How point mutations change a nanobody's predicted grip on a bleomycin resistance protein

The target is a bacterial bleomycin resistance protein, possibly one domain of it: MTQFLCAEPQLYVQDLDRALHFYTVQLGFSAAFVYGEPPFYTQVVRGGARLNLRHEDEPVIEPTRRERESLITATIALDDADALYAEYTAAGVPFAQALREEPWGARTFLVRDPDGNLLLFAGAGRS
The starting binder is a nanobody of 113 residues: DVQLQASGGGSVQAGGSLRLSCVASQNILTFYVMGWYRQVPGSQRERVALISKYGTGYAGSVEGRFTISRDNAKNSIYLQMNNLKPEDSAVYYCRAFGKRSYWGQGTQVTVSS

The predicted pose of the binder on its target:
């Protein structure tokens, strides 16, 4: 029986160097590899979270709509959203949404990367 | 192959200073990010300070006390560690993110009370 191991979101960025800085220096991920000549593809990893970053010359989602409708690029599940929020605040991370409690009890915040990708960080509620 | 040589560790009393150096075997401008990690026995390596062409970032526990810098002409990065505390005692590792992730050999820092 084939087992599903995980899913790895594909994010699109217009400047791979800038994205690598953001995800490693500010968000605390590690770069697993950088592929291509010139480079066009990388994977960043933190704990169980794996994100694939691919270079594209143009945005793949219309930017105004992405912002207006809060089109989430990926959700990252956390054991402690409050602790991570404090870490990211100290690092000067730009939040699209400050830490809040959702109607279903989760603790969430949104991070906007330099290319407008919206990352929803979600931890268990405080029930 | 990429080689990173870390040095400058040693023993110091609390409140003292140390400066770590890491020399790369290739032009450090070819790396996207470089920096320092540290490890105490029984724990995973933790991020201390990272540098890229866009700026620097620090772990909260060292902010304001440690400064990362680089000297492109010497293919080196540095970690200036001021106001050292016993909890800063660890093996410090240089790391570079390029085509792959590269680690240097560790250098021991011991801070006595």
């Amino acid at each position: 029986m084939t087992q599903f191991l995980c899913a790895e979101p594909q994010l699109y960025v217009q400047d791979l160097d800038r994205a690598l800085h953001f995800y490693t220096v500010q968000l605390g991920f590690s770069a697993a590899f950088v592929y291509g000549e010139p480079p066009f593809y990388t994977q960043v990893v933190r704990g169980g979270a794996r994100l694939n970053l691919r270079h594209e010359d143009e945005p793949v989602i219309e930017p105004t709509r992405r912002e207006r409708e809060s089109l989430i690029t990926a959700t990252i599940a956390l054991d402690d959203a409050d602790a991570l929020y404090a870490e990211y605040t100290a690092a000067g991370v730009p939040f699209a949404q400050a830490l809040r409690e959702e109607p279903w009890g989760a603790r969430t915040f949104l991070v906007r990367d330099p290319d407008g990708n919206l990352l929803l960080f979600a931890g268990a509620g405080r029930s | 192959d990429v080689q990173l040589q870390a040095s400058g560790g040693g023993s110091v009393q609390a409140g003292g200073s140390l400066r770590l150096s890491c020399v790369a075997s290739q032009n450090i401008l070819t790396f996207y990010v470089m920096g320092w990690y540290r490890q105490v026995p029984g724990s995973q390596r933790e991020r201390v300070a990272l540098i890229s062409k866009y700026g620097t970032g620090y772990a909260g526990s060292v902010e304001g006390r440690f400064t990362i810098s680089r000297d492109n002409a010497k293919n080196s990065i540095y970690l200036q560690m001021n106001n050292l505390k016993p909890e800063d005692s660890a093996v410090y590792y240089c790391r570079a993110f390029g085509k792959r992730s590269y680690w240097g050999q560790g250098t021991q820092v011991t801070v006595s009370s």

Both chains are numbered sequentially from the first residue shown, so nanobody positions may differ from antibody schemes. Proteins of this family protect bacteria by binding the drug bleomycin and keeping it from DNA.

The site combines a helical face, a loop and a strand. The target's helical residues include D17, R18, L20, H21, T24 and V25, with E87 on another helical stretch. The loop around G28 and F29 leads into the strand S30 to V34, which is largely nonpolar, and P39 lies in a loop nearby. The surface therefore offers acidic D17 and E87, basic R18 and R46, and greasy patches between them.

In the starting model, the binder's CDR1 places Y32 against D17, L20 and V34. From CDR2, L50 covers T24 and V25, S52 hydrogen-bonds to H21, K53 forms a salt bridge with D17, and Y54 lies over D17, R18 and H21 with a hydrogen bond to D15. From CDR3, R95 hydrogen-bonds to S30 and F97 sits on A31. Framework residue R47 pairs with E87, although it also lies near the like-charged R46.

Nothing here has been checked at the bench: structures and outcomes alike are computed. Each variant is compared with the best design so far, the incumbent, which at first is the starting binder.

1. S52R, in CDR2. On this prediction, the mutation would make binding far weaker. In the incumbent, S52 is a small polar residue that touches H21 and hydrogen-bonds to it. With R52 the model finds no placement it can trust, so there are no new contacts to read. A likely reason is size: arginine is much longer than serine, and this spot is already in close contact with the helix. The incumbent stays.

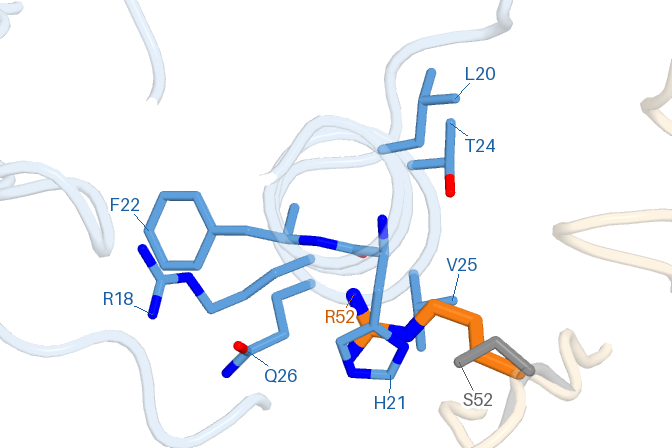
Close-up of S52R laid onto the earlier design's pose, with the old side chain gray, the new one orange and the target's residues, including H21, V25 and Q26, blue. Only one of the repeated predictions is pictured each time, with dashes for its possible hydrogen bonds; the text counts only contacts that most of the models share.

2. S52Y and K53Y, neighbors in CDR2. Together the mutations weaken predicted binding by a large margin. The incumbent has S52 bonded to H21 and K53 in a salt bridge with D17. The variant's pose is too uncertain to interpret. Tyrosine is bulky at 52 and cannot offer lysine's positive charge to D17 at 53, so either change could plausibly hurt; made together, they cannot be told apart. Neither is kept.

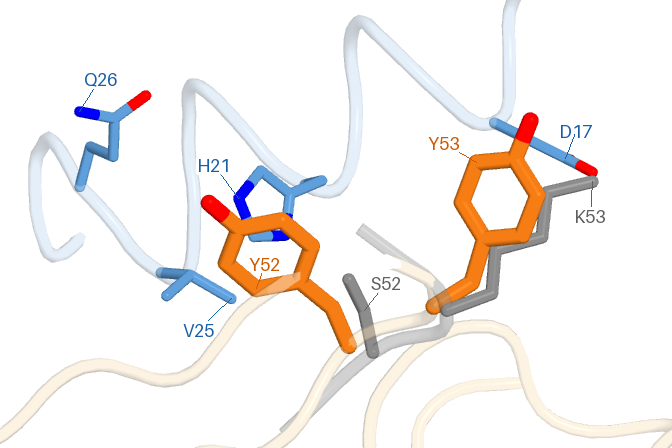
Close-up of S52Y and K53Y laid onto the earlier design's pose, with target residues D17, H21, V25 and Q26.

3. S52D, in CDR2. The binder with this mutation should, by prediction, bind the target more avidly than the incumbent. D52 keeps the hydrogen bond to H21 and the contact with it, and now also reaches V25; elsewhere, Y54 loses its contact with R18. Aspartate is still compact, unlike arginine or tyrosine, and its negative charge probably suits a histidine neighbor. S52D is carried forward, and the design bearing it becomes the incumbent.

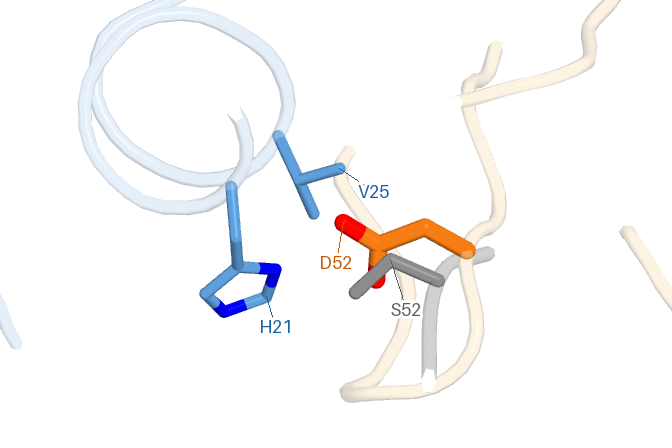
Close-up of S52D, with target residues H21 and V25.

4. V33G in CDR1 and G98A in CDR3. Carrying both, the binder is predicted to attach to the target far less firmly. Neither original residue does much through its side chain: V33 grazes T24 and V25, and G98 grazes V34. The variant has no dependable pose. V33G removes a nonpolar side chain while G98A adds a methyl group, and the pair does not reveal which matters. Both are dropped.

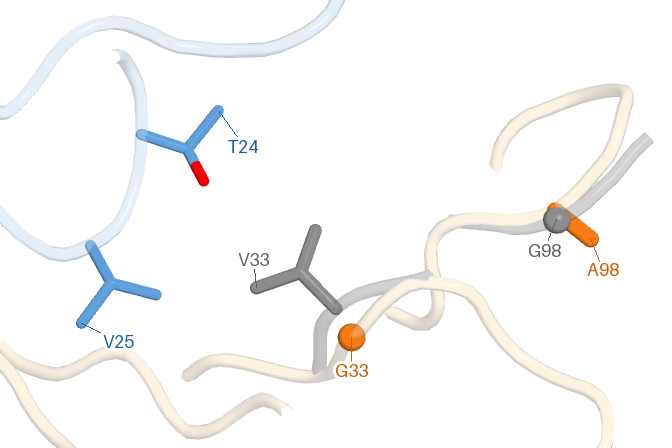
Close-up of V33G and G98A laid onto the earlier design's pose, with target residues T24 and V25.

5. T56S and G57V, side by side in CDR2. Following these mutations, the target is predicted to be bound far worse than by the incumbent. T56 and G57 both make only light contact with V25, and the model cannot place the altered binder with confidence. T56S is a small trim that keeps the hydroxyl, whereas G57V puts a branched side chain where there was none. Added bulk at 57 is the more natural suspicion, but this variant alone cannot confirm it. The incumbent stands.

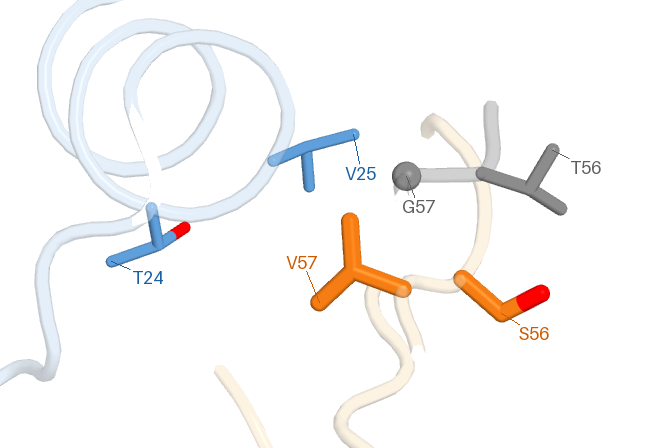
Close-up of G57V and T56S, with target residues T24 and V25.

6. G57S in CDR2 and F97E in CDR3. On this prediction, the two would make binding far weaker. In the incumbent, F97 lies along the target strand, touching A31, A32, F33 and V34, while G57 only brushes V25. No reliable pose emerges for the variant. Glutamate would bring a charge to a nonpolar stretch that phenylalanine suits, which may be part of the trouble, though G57S could contribute too. Neither mutation is retained.

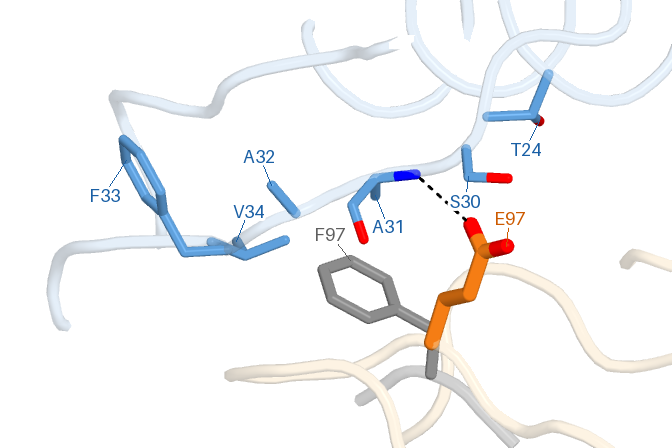
Close-up of F97E, with target residues T24, S30, A31, A32, F33 and V34.

7. L50H and Y54D, both in CDR2. The pair greatly weakens predicted binding. L50 covers T24 and V25 in the incumbent, and Y54 rests on H21. After the change, the model is unsure where the binder sits. Histidine is more polar than leucine, and aspartate lacks tyrosine's broad aromatic ring, so both mutations probably cost contact with the helix; their shares remain unknown. The incumbent is unchanged.

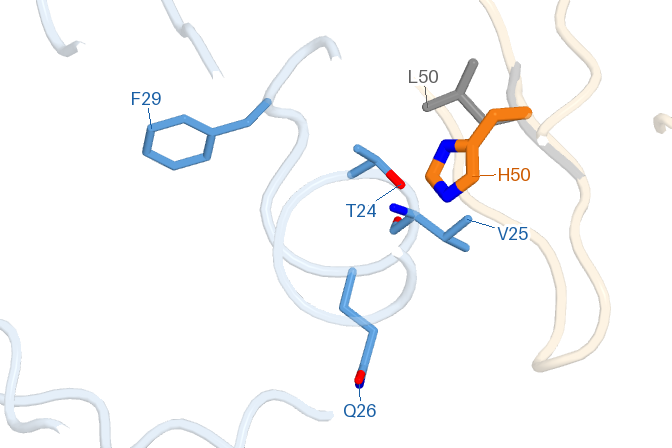
Close-up of L50H laid onto the earlier design's pose, with target residues T24, V25, Q26 and F29.

8. Y32S in CDR1 and T56V in CDR2. The binder with these mutations should, by prediction, bind the target far less avidly than the incumbent. Y32 spans D17, L20 and V34, whereas T56 has only a glancing contact with V25. The variant yields no pose worth reading in detail. Serine is too small to replace tyrosine's ring across those three residues, a plausible cause, but T56V changes at the same time. Both are set aside.

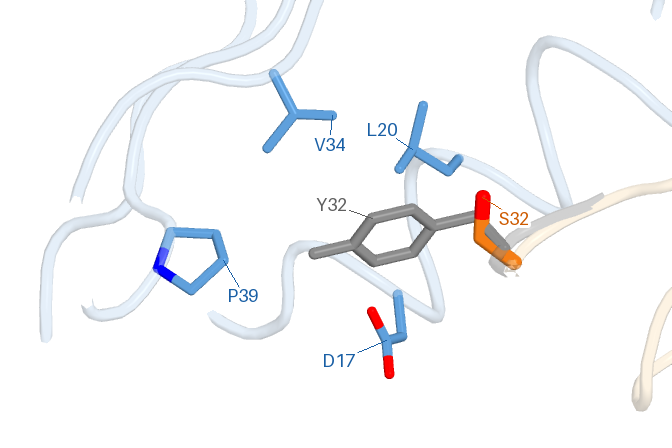
Close-up of Y32S laid onto the earlier design's pose, with target residues D17, L20, V34 and P39.

9. L50F in CDR2 and R95Q in CDR3. Carrying them, the binder is predicted to attach far less firmly. In the incumbent, L50 sits on T24 and V25, while the R95 side chain hydrogen-bonds to S30 and to the backbone of A31. The model does not commit to a position for the variant. Phenylalanine is larger than leucine, and glutamine lacks arginine's charge; which of these counts, if either, is left open. The incumbent continues.

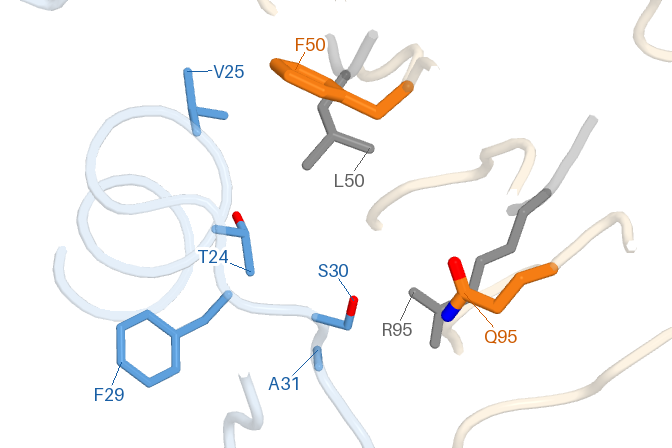
Close-up of L50F and R95Q, with target residues T24, V25, F29, S30 and A31.

10. Y32W in CDR1 and F97Y in CDR3. Following these mutations, the target is predicted to be bound far worse than by the incumbent. Both positions stay aromatic: Y32 had been lying on D17, L20 and V34, and F97 on A31 through V34. Even so, confidence in the pose is lost. Tryptophan is larger than tyrosine, and tyrosine adds a polar hydroxyl that phenylalanine lacks, so the fit may depend on more than having a ring. The two effects are not separated, and neither mutation is kept.

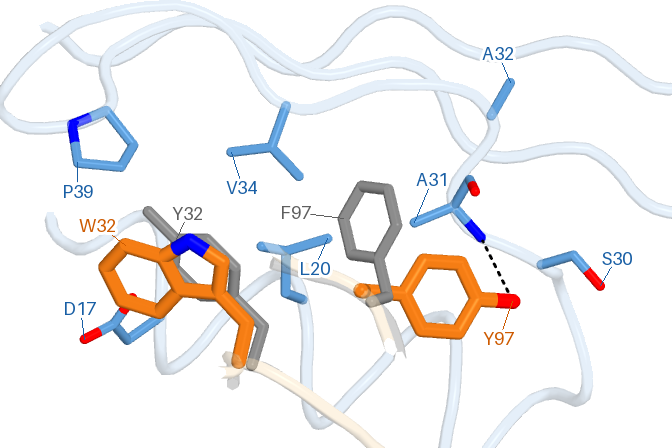
Close-up of Y32W and F97Y, with target residues D17, L20, S30, A31, A32, V34 and P39.

11. L29S in CDR1 and K99R in CDR3. On this prediction, the two would make binding stronger. Position 29 has no lasting target contact before or after. K99 merely grazes V34, whereas R99 packs against V34, shares a backbone-to-backbone hydrogen bond with it, hydrogen-bonds through its side chain to the backbone of G36, and forms a salt bridge with E37. The opposite charges of R99 and E37 offer a sensible reason, but L29S could also help indirectly. Both mutations are carried forward, alongside S52D, in the new incumbent.

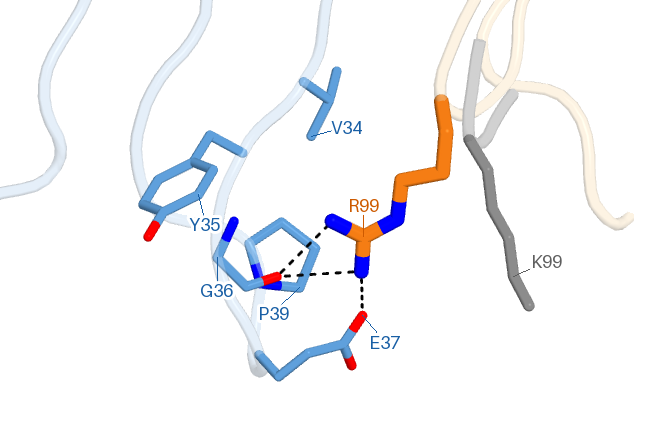
Close-up of K99R, with target residues V34, Y35, G36, E37 and P39.

12. S101N, in CDR3. The mutation weakens predicted binding, though less drastically than a lost pose would suggest. S101 only lightly touches A31 in the incumbent, and N101 gains a side-chain hydrogen bond to the backbone of A31. The contacts therefore point the other way and do not explain the result. Asparagine is larger than serine, which might carry a cost elsewhere in the loop, but nothing in the model shows it. S101 is retained.

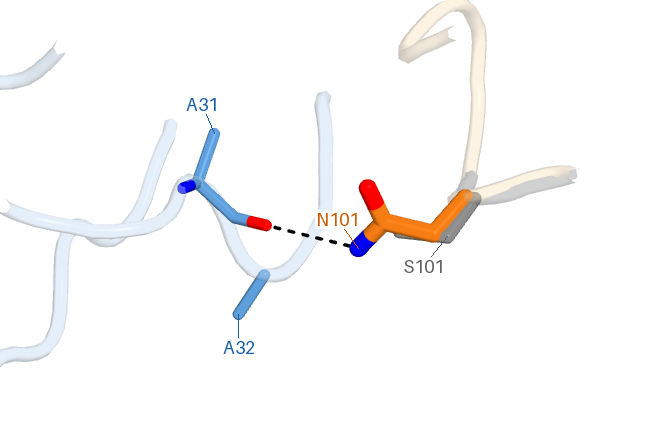
Close-up of S101N, with target residues A31 and A32.

13. G57W, in CDR2. The binder with this mutation should, by prediction, bind the target far less avidly than the incumbent. G57 lies lightly against V25, and W57 leaves the model without a credible pose. Here the position is altered alone, so the loss belongs to this mutation. The probable reason is size, since the largest natural side chain replaces the smallest residue beside the helix. This agrees with the poor showing of G57V and G57S, each of which had a companion. The glycine stays.

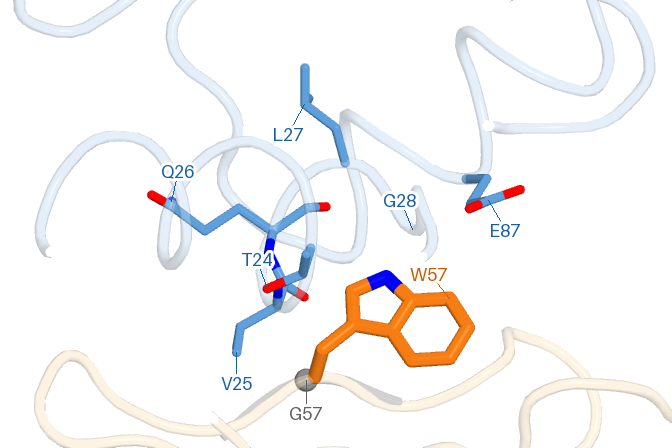
Close-up of G57W laid onto the earlier design's pose, with target residues T24, V25, Q26, L27, G28 and E87.

14. T56S in CDR2 and R95V in CDR3. Carrying them, the binder is predicted to attach to the target more firmly. S56 keeps the same light touch on V25. V95 has no steady contact, so R95's hydrogen bonds to S30 and the backbone of A31 disappear. F97 also lets go of A32, F33 and V34. In exchange, Y32 reaches P39, V33 settles on T24, and R47 hydrogen-bonds to the backbone of V25. These gains may outweigh the losses, but the contacts do not prove it, nor do they divide the credit. Both mutations join the incumbent.

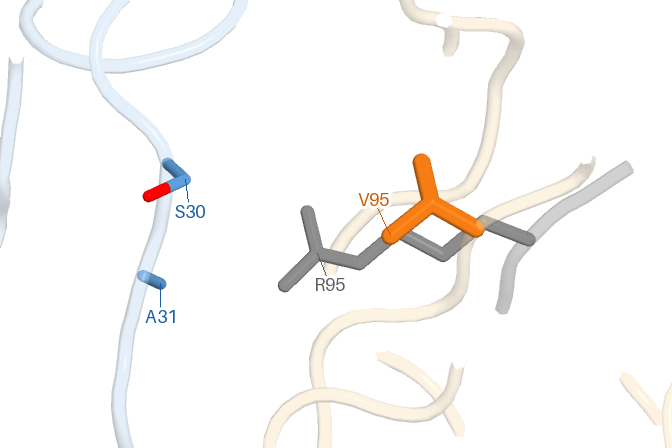
Close-up of R95V, with target residues S30 and A31.

15. Y32R, in CDR1. Following this mutation, the target is predicted to be bound far worse than by the incumbent. Y32 packs on L20, V34 and P39. R32 keeps L20 and P39, loses V34 and gains a salt bridge with D17. That new charge pair evidently does not compensate in the model. The likely reason is that a charged, non-aromatic chain suits this mostly nonpolar pocket less well than tyrosine's ring. Y32 remains.

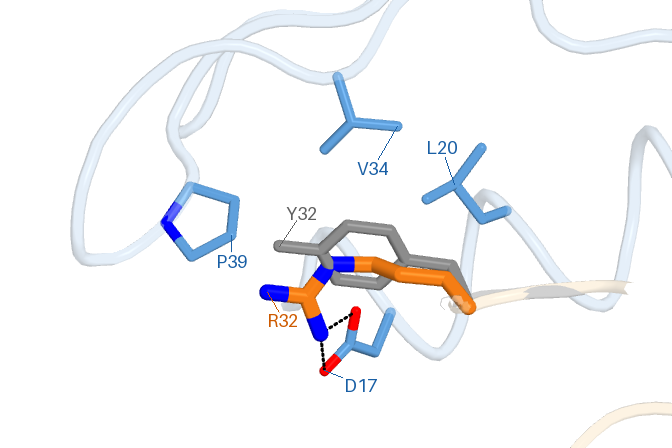
Close-up of Y32R, with target residues D17, L20, V34 and P39.

16. G55I in CDR2 and G98V in CDR3. On this prediction, the pair would make binding far weaker. G55 just touches H21 and V25, while G98 shares a backbone-to-backbone hydrogen bond with V34. The variant's placement cannot be trusted. Both mutations put a bulky branched side chain where glycine had none, so crowding is a reasonable inference at either site, though not one that can be pinned to a single residue. Both glycines are kept.

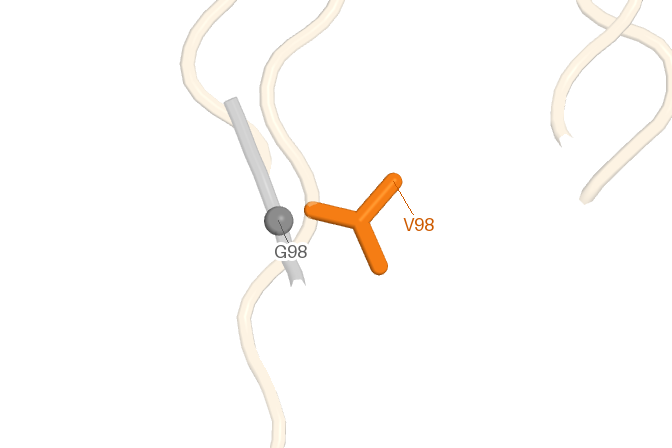
Close-up of G98V laid onto the earlier design's pose; no target residue is close enough to be drawn.

17. Y32S in CDR1 and S101H in CDR3. Together they greatly weaken predicted binding. S32 trades contact with L20, V34 and P39 for a hydrogen bond to D17. S101 had bonded through its side chain to the backbone of A31 and through its own backbone to that of A32; H101 instead packs on A31, F33 and V34 and hydrogen-bonds to T42 and the backbone of F33. V33 shifts from T24 to L20 and V25, Y37 gains a bond to the backbone of F29, and D52 loses V25. Losing the ring at 32 may matter most, as Y32R also fared badly, but S101H clouds the verdict. Neither is adopted.

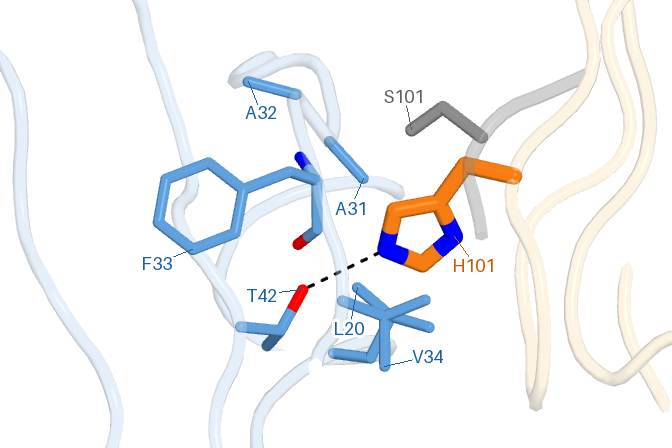
Close-up of S101H, with the old binder laid onto the new pose and target residues L20, A31, A32, F33, V34 and T42.

18. R100G, in CDR3. The binder with this mutation should, by prediction, bind the target less avidly than the incumbent, a plain loss rather than a large one. R100 only skims A32 and F33, and G100 gains a backbone-to-backbone hydrogen bond with V34. On contacts alone the change looks harmless, so the cause is not visible here. R100 is kept.

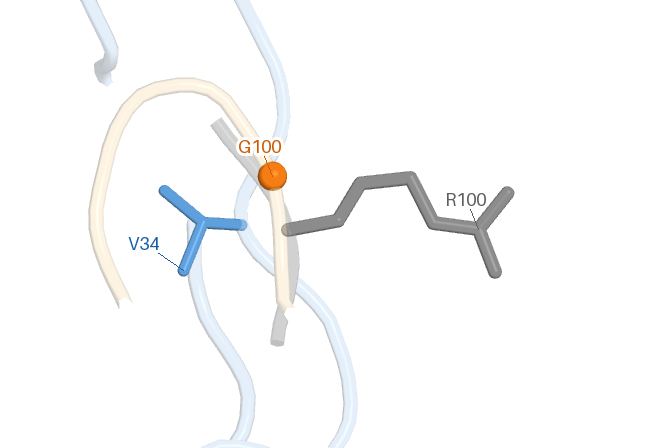
Close-up of R100G, with the old binder laid onto the new pose and target residue V34.

The best design overall is thus the incumbent left by T56S and R95V. It differs from the start by L29S, S52D, T56S, R95V and K99R, and is predicted to bind far better than the starting binder.

The final binder sequence is: DVQLQASGGGSVQAGGSLRLSCVASQNISTFYVMGWYRQVPGSQRERVALIDKYGSGYAGSVEGRFTISRDNAKNSIYLQMNNLKPEDSAVYYCVAFGRRSYWGQGTQVTVSS

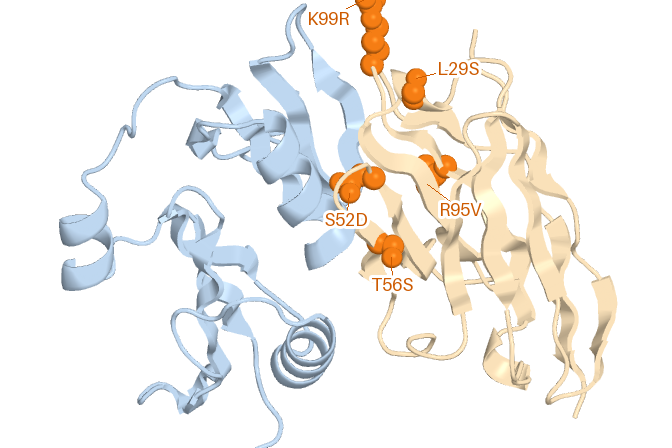
The whole final complex, with the target pale blue, the binder pale orange and the side chains that differ from the start shown as orange spheres.

What does this target want from a binder? The predictions favor a compact acidic residue at 52, facing H21: aspartate improves on serine, while arginine fails alone and tyrosine fails in company. They favor tyrosine at 32, against L20, V34 and P39. Arginine there is clearly worse by itself, and serine and tryptophan appear only in losing pairs.

Around these, the final model relies on L50 over T24 and V25, K53 paired with D17, Y54 across D17, R18 and H21, and F97 against T24, S30 and A31. Nonpolar or aromatic chains at 50, 54 and 97 and a positive charge at 53 are sensible choices, but every replacement tried at these positions came with another, so the evidence is suggestive. R47, paired with E87, was never varied.

Position 57 favors glycine, with tryptophan the clearest warning against bulk. Glycine also looks prudent at 55 and 98, where substitutions were tested only in pairs. Arginine at 99 belongs to a winning pair, but its salt bridge with E37 is absent from the final model, which shows only its backbone bond to V34; its benefit should not be credited to that charge pair alone. Position 95 does not need arginine's hydrogen bonds, since valine sits in the best design. Serine at 101 and arginine at 100 are best left alone, even though their replacements gain hydrogen bonds. That is perhaps the broadest lesson: an extra polar contact is no guarantee of stronger predicted binding if it disturbs a fit that already works.